# Predicting Residue Replacements in a Nanobody Against a DUF29 Family Protein

The target is a DUF29 family protein from Cyanophyceae, and the sequence shown may be one domain of it.

Target sequence: MSWVSILLNYGNTRILLLHLIKQQAENRTTRSWEVSIRNSVREIQRENKRRQAGGYYLAPEELLEILAEAYLNAIDEASLEVEEGRYEAQELEKLVNQEKIINRALTLILPGESS

Starting nanobody, numbered sequentially along the chain: QVQLVESGGGLVQAGGSLRLSCAASGRTSSVQTMGWFRQAQGKEREFVATIRWSDGSTYYTNSVKGRFTISRDDATNTVYLQMNSLKPEDTAIYYCAASPLRSIDSGDNPKLYAYWGQGTQVTVSS

Every structure and every binding outcome below comes from computation; none has been measured.

Round 1. The starting design is the current lead, and the replacement is Tyr113→Ile. Tyr113 sits late in CDR3, the nanobody's long third loop, where its aromatic side chain only grazes the target's Leu64. Ile is also largely nonpolar, but it has neither the ring nor the hydroxyl. Does a light contact like this one leave room for the change? Prediction: computed binding goes down, and the starting design remains the current lead. The model does not place the Ile variant reliably, so there are no new contacts to read. The old contact is too slight to explain the drop; perhaps the aromatic ring matters to the loop itself.

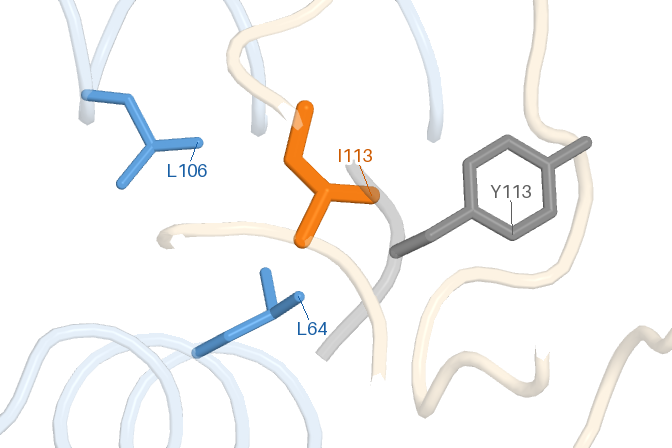
Tyr113→Ile modelled onto the earlier pose, with the old side chain in gray, the new one in orange and the target's Leu64 and Leu106 in blue. Dashes in these pictures mark polar contacts in a single prediction; some don't hold up in repeat predictions, and the text doesn't count them.

Round 2. Two replacements arrive together in CDR3: Ser103→Asn and Tyr115→Ile. The backbone of Ser103 hydrogen-bonds to the target's Gln98. Tyr115 lies against the target's Glu61 and hydrogen-bonds to Glu65. What happens when one site gets a larger polar side chain and the other loses its hydroxyl? Prediction: the pair underperforms the current lead in silico, so neither replacement is kept. No dependable pose emerges for the variant. Ile has no side-chain group able to hydrogen-bond with Glu65, which may contribute, but this round cannot say which replacement does the harm.

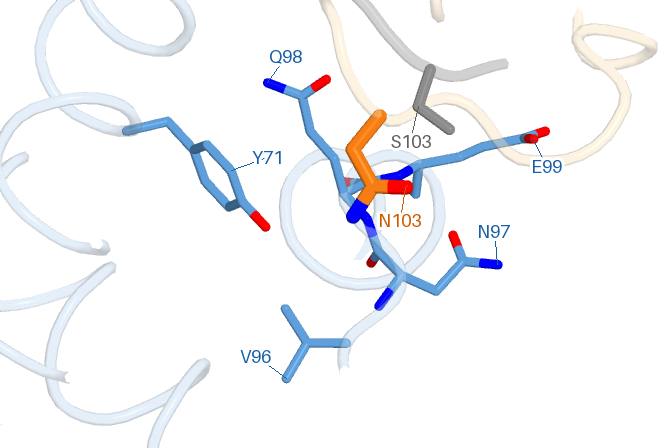
Ser103→Asn modelled onto the earlier pose, near the target's Gln98, Glu99 and Asn97.

Round 3. The replacement is Ala114→Ile, near the end of CDR3. Ala114 is a small nonpolar residue resting on the target's Glu61 and Leu64. Ile offers more nonpolar surface at the same spot. Is there space for it, and does the extra bulk pay? Prediction: the change is close to neutral, and the current lead stays as it is. In the modelled complex, Ile114 keeps the old neighbors and also reaches the target's Glu65. Elsewhere in CDR3, Asn109 loses its hydrogen bond to the target's Asn103, and Lys111 loses one to the backbone of Glu113. The added packing and the lost polar contacts may roughly cancel.

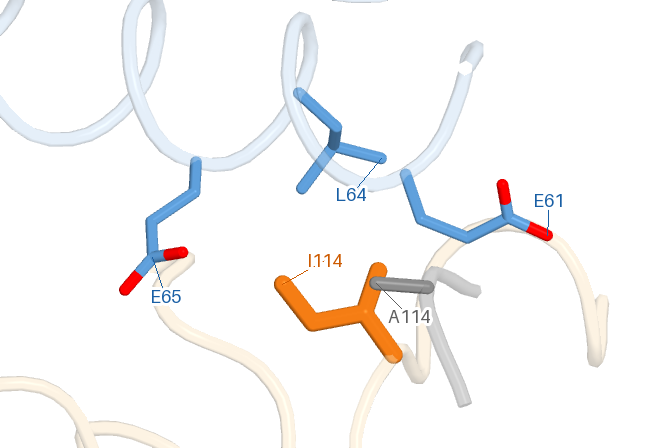
Ala114→Ile beside the target's Glu61, Leu64 and Glu65.

Round 4. Now Ser99→Asp, at the start of CDR3. Ser99 has no steady contact with the target in the current lead. The replacement swaps a small neutral side chain for a negatively charged one. Can a position that touches nothing still matter? Prediction: it can, since Asp99 is predicted to be deleterious and is not carried forward. The variant has no trustworthy pose, so the contacts themselves offer no explanation. A plausible inference is charge: the target surface facing this loop is rich in Glu, and another negative charge nearby would tend to be repelled.

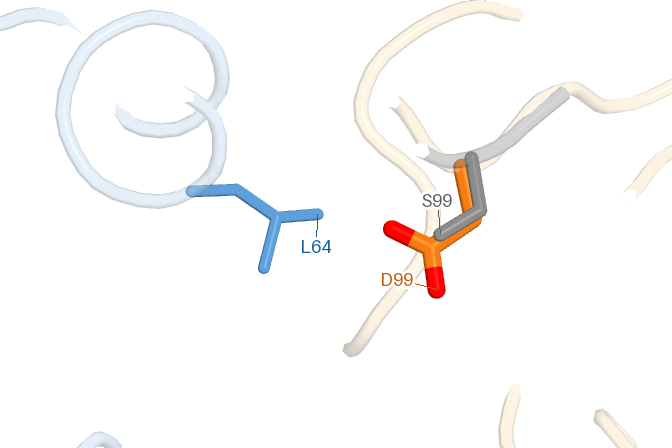
Ser99→Asp modelled onto the earlier pose, with the target's Leu64.

Round 5. Position 114 comes up again, this time as Ala114→Leu. The current lead still has Ala there, against the target's Glu61 and Leu64. Leu is nonpolar and has the same number of carbons as Ile, but it branches at a different point. Should it behave as Ile does? Prediction: it does not; Leu114 scores below the current lead in the computed ranking, and Ala stays. The model finds no reliable arrangement for it. Because Ile holds level at this position, bulk alone cannot be the reason. The shape of the side chain may be what counts.

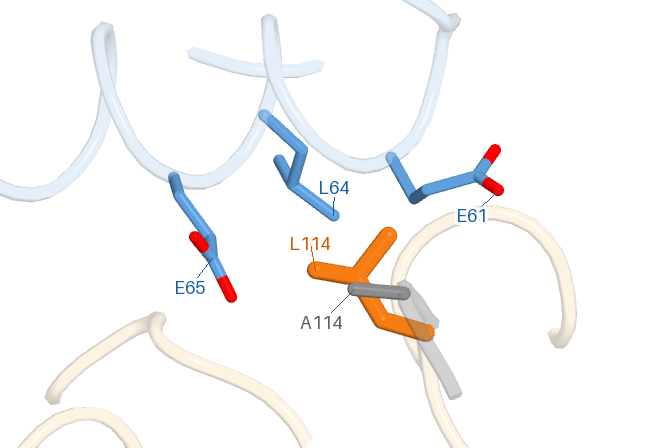
Ala114→Leu near the target's Glu61, Leu64 and Glu65.

Round 6. Attention moves to CDR1, the first loop, with Ser30→Asn. Ser30 hydrogen-bonds to the target's Glu65. Asn is also polar and uncharged, but longer. Does the extra length help or hinder beside an acidic residue? Prediction: computed binding goes up, and the design with Asn30 becomes the current lead. The modelled contacts do not explain the gain. Asn30 only brushes Glu65, Pro100 no longer packs on that same Glu, and Lys111 loses its hydrogen bond to the backbone of Glu113. The safest reading is that a neutral polar residue is tolerated here, with the source of the improvement left open.

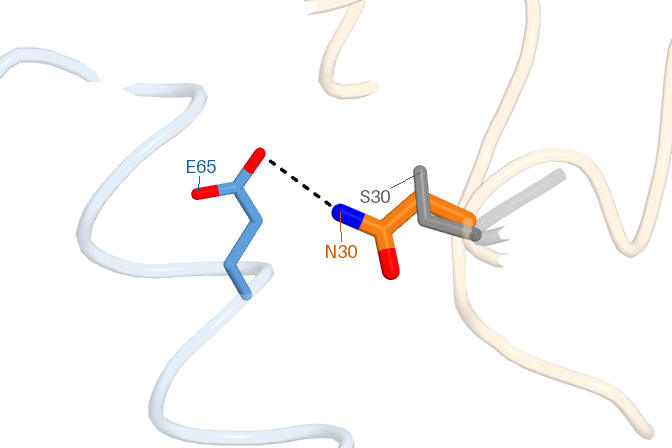
Ser30→Asn beside the target's Glu65.

Round 7. In the current lead, which now carries Asn30, the replacement is Pro100→Arg. Pro100 packs on the target's Leu64 and Ala68, a nonpolar patch that has Glu residues close by. Arg brings length and a positive charge. Which wins out, the attraction to Glu or the fit to the nonpolar patch? Prediction: the replacement is strongly deleterious, and Pro100 is retained. Arg100 has no confident placement in the model. The likely reason is that a long charged side chain makes a poor substitute for a compact nonpolar one against Leu and Ala, whatever acidic residues lie around them.

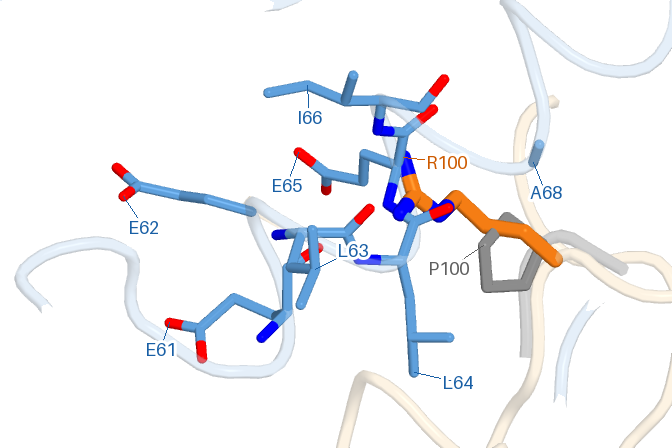
Pro100→Arg modelled onto the earlier pose, around the target's Leu64, Glu65 and Ala68.

Round 8. Two CDR3 replacements are made at once: Ile104→His and Ser106→Arg. Ile104 makes only marginal contact with the target's Glu99. Ser106 hydrogen-bonds to that same Glu99 through both its backbone and its side chain. Would a positive charge at 106 find a natural partner in Glu99? Prediction: the double variant falls far behind the current lead in silico, and both original residues stay. With no dependable pose, any pairing between Arg106 and Glu99 remains unsupported. The bulk of Arg may disturb a closely fitted stretch of loop, though His104 could equally be at fault.

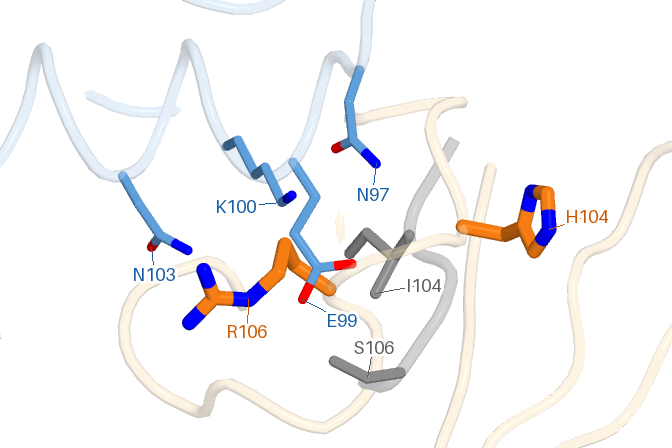
Ile104→His and Ser106→Arg modelled onto the earlier pose, near the target's Glu99 and Asn103.

Round 9. The replacement is Leu101→Arg. Leu101 sits in the first half of CDR3 and packs on the target's Ala68, Gln98 and Ile102. How does a charged side chain fare in that setting? Prediction: computed binding drops by a large margin, and Leu101 remains in the current lead. The model offers no settled position for Arg101. The probable cause is polarity: Leu suits neighbors such as Ala68 and Ile102, whereas Arg would have to bring a charge in among them.

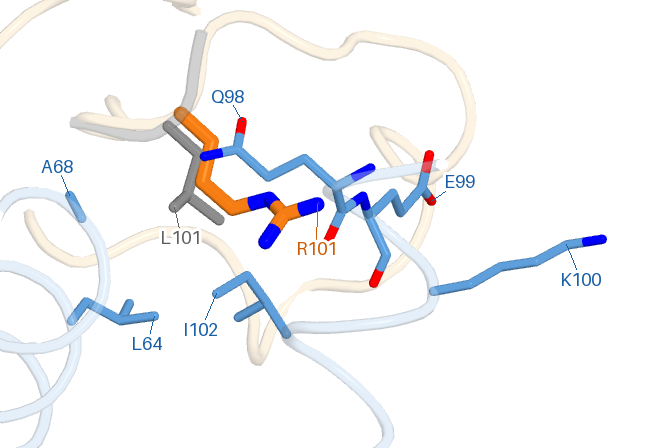
Leu101→Arg modelled onto the earlier pose, near the target's Ala68, Gln98 and Ile102.

Round 10. Position 103 returns, now alone, as Ser103→Gly. Ser103 contacts the target through its backbone, which hydrogen-bonds to Gln98. Gly removes the side chain altogether. Is anything of value lost? Prediction: Gly103 outperforms Ser103 in silico, and the design carrying it becomes the current lead. The backbone hydrogen bond to Gln98 persists. In addition, the backbone of Gly107 now bonds to the target's Glu99, and Lys111 again bonds to the backbone of Glu113. Since the contact at 103 never relied on the side chain, Gly can keep it, and its small size may let the loop settle better.

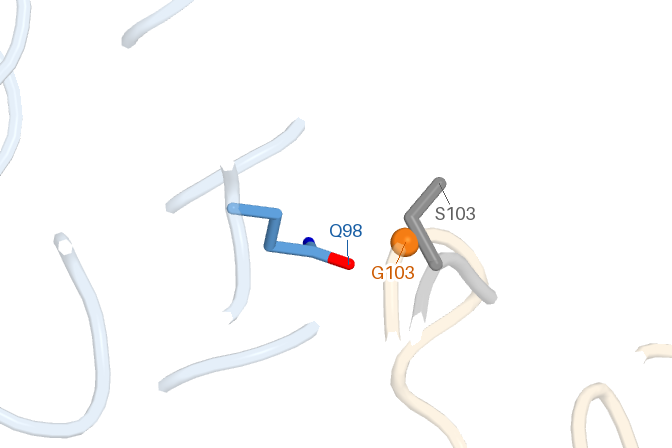
Ser103→Gly beside the target's Gln98.

Round 11. The current lead now carries Asn30 and Gly103. Two replacements join it: Leu101→Tyr and Gly107→Arg. Leu101 packs on the target's Ala68, Gln98 and Ile102, while the backbone of Gly107 hydrogen-bonds to Glu99. Can an aromatic ring replace Leu, and can Arg take the place of Gly beside an acidic residue? Prediction: the combination is heavily deleterious, and neither replacement is adopted. The pose cannot be trusted, so no new contacts can be named. Both side chains are larger than those they replace, and crowding is a reasonable guess, but the effects cannot be separated.

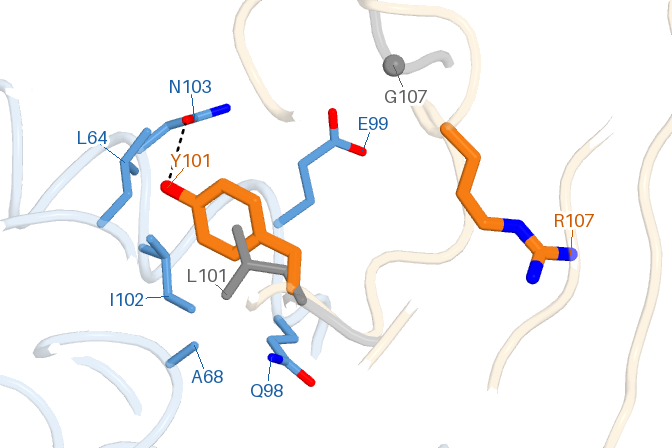
Leu101→Tyr and Gly107→Arg near the target's Ala68, Gln98, Glu99 and Ile102.

Round 12. Gly107 is now tested alone, as Gly107→His. Its backbone hydrogen-bonds to the target's Glu99. His adds a ring that can be polar or positively charged. Does the backbone contact survive a side chain here? Prediction: computed binding goes down, and Gly107 stays. His107 has no steady contact with the target, so the bond to Glu99 is gone. The model also rearranges: Arg27 forms a salt bridge with the target's Glu69 and Gln1 packs on Glu65, but Gly103 loses its backbone bond to Gln98 and Pro100 no longer packs on Leu64. The added bulk at 107 probably shifts the loop out of its earlier fit.

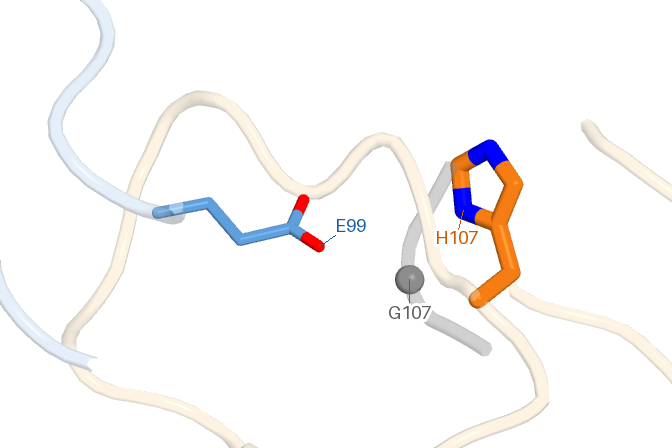
Gly107→His beside the target's Glu99.

Round 13. The paired replacements are Ile104→Leu and Asp108→Ser. Ile104 lightly touches the target's Gln98 and Glu99. Asp108 is negatively charged and lies close to Glu99, which carries the same charge. Does removing that apparent clash bring relief? Prediction: no relief appears; the pair ranks far below the current lead in the computed comparison, and both residues are kept. The variant yields no confident pose, and the earlier contacts do not account for so large a loss. Asp108 may support the loop in some way that contacts with the target don't reveal, or Leu104 may be the problem.

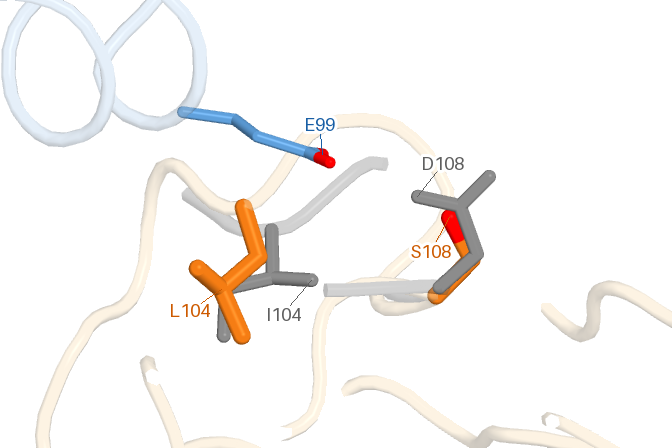
Ile104→Leu and Asp108→Ser modelled onto the earlier pose, near the target's Glu99.

Round 14. Ser29→Gly in CDR1 is combined with Arg102→Tyr in CDR3. Ser29 has no steady contact with the target. Arg102 forms a salt bridge with the target's Glu93, and its backbone hydrogen-bonds to Gln98. Could an aromatic side chain make up for the missing charge? Prediction: the double variant underperforms by a wide margin in silico, so Ser29 and Arg102 remain. No reliable pose is available. Tyr lacks the positive charge needed for a salt bridge with Glu93, which is the likeliest reason, although a contribution from Gly29 cannot be excluded.

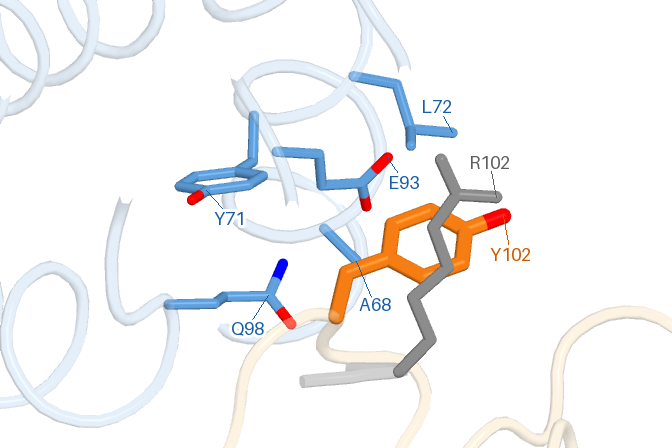
Arg102→Tyr modelled onto the earlier pose, around the target's Glu93, Leu72 and Gln98.

Round 15. Two more CDR3 replacements come as a pair: Ser106→Gly and Lys111→Met. Ser106 hydrogen-bonds to the target's Glu99 through backbone and side chain alike. Lys111 forms a salt bridge with Glu113 and hydrogen-bonds to that residue's backbone. What follows when these polar side-chain contacts are given up? Prediction: the pair is beneficial, and the design with Gly106 and Met111 becomes the current lead. Gly106 keeps the backbone bond to Glu99, while Met111 comes lightly against the target's Leu64, Leu106 and Leu110. A nonpolar side chain suits those Leu neighbors, which may help, but the gain belongs to the pair and cannot be divided.

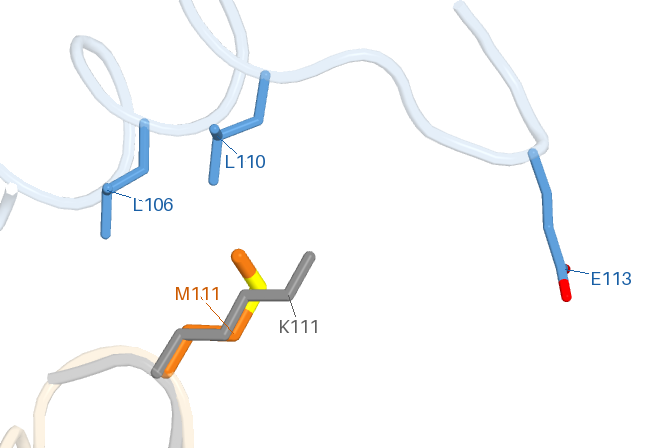
Lys111→Met near the target's Leu106, Leu110 and Glu113.

Round 16. Position 103 is revisited with Gly103→Thr. The backbone of Gly103 hydrogen-bonds to the target's Gln98. Thr brings a hydroxyl that could add a bond of its own, along with a branched side chain. Is the extra bond worth the extra bulk? Prediction: the replacement is severely deleterious, and Gly103 stays in the current lead. Thr103 does keep the backbone bond and gains a side-chain hydrogen bond to Gln98, while Pro100 stops packing on Glu65. These contacts alone do not explain so large a drop; the likely inference is that bulk at 103 strains the loop.

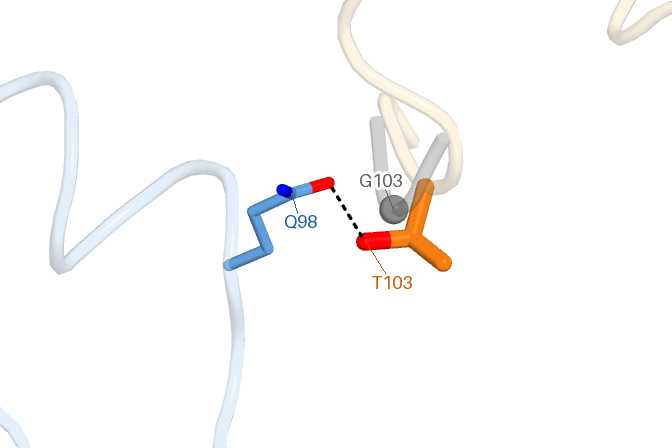
Gly103→Thr beside the target's Gln98.

The best design overall is the lead from round 15, carrying Asn30, Gly103, Gly106 and Met111. It is predicted to bind far better than the starting design, with moderate confidence in its modelled interface.

Sequence of the best design: QVQLVESGGGLVQAGGSLRLSCAASGRTSNVQTMGWFRQAQGKEREFVATIRWSDGSTYYTNSVKGRFTISRDDATNTVYLQMNSLKPEDTAIYYCAASPLRGIDGGDNPMLYAYWGQGTQVTVSS

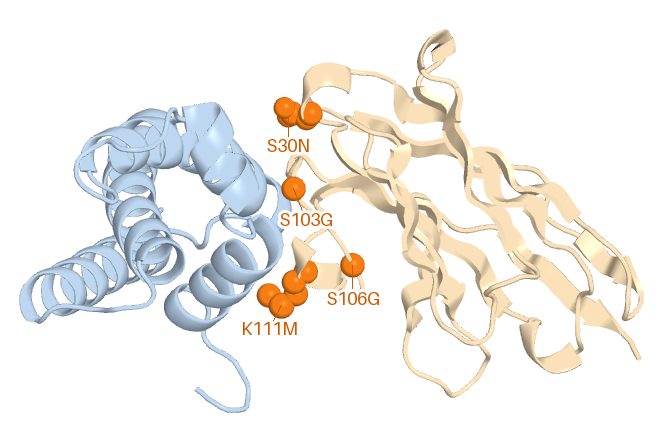
The whole complex of the best design, with the target in pale blue, the nanobody in pale orange and the side chains that differ from the start as orange spheres.

What does this target want from a binder? The predictions favor a CDR3 that combines nonpolar packing with close backbone contact. Pro100 and Leu101 cover the patch around the target's Leu64, Ala68 and Ile102. Nonpolar side chains are favored at these positions, and Arg does badly at either one. Position 114 also lies against Leu64; Ala serves well there, Ile about equally, and Leu worse.

Along the target's Gln98 and Glu99, the loop's backbone does much of the bonding. Gly is favored at 103, where Ser ranks lower and Thr far lower. Gly is also favored at 107, where His alone is harmful. Gly106 belongs to a successful pair, so its own share is unknown.

Charge needs care on such an acidic surface. Arg102, paired with the target's Glu93, appears worth keeping, though its only test included a second replacement. Asp99 is best avoided. Yet adding positive charge is no cure in itself, as Arg100 and Arg101 show, and removing Asp108 brought no visible benefit in its paired test.

At the edges, Asn30 is preferred to Ser near Glu65, for reasons the contacts leave unclear. Tyr113 is better kept than changed to Ile, and Tyr115 probably is too, though it was tested only in a pair. Met111 looks suitable beside the target's Leu residues, again on paired evidence. Asn109 and Leu112, which contact the target's Asn103, were never varied, so keeping them is simply the cautious choice.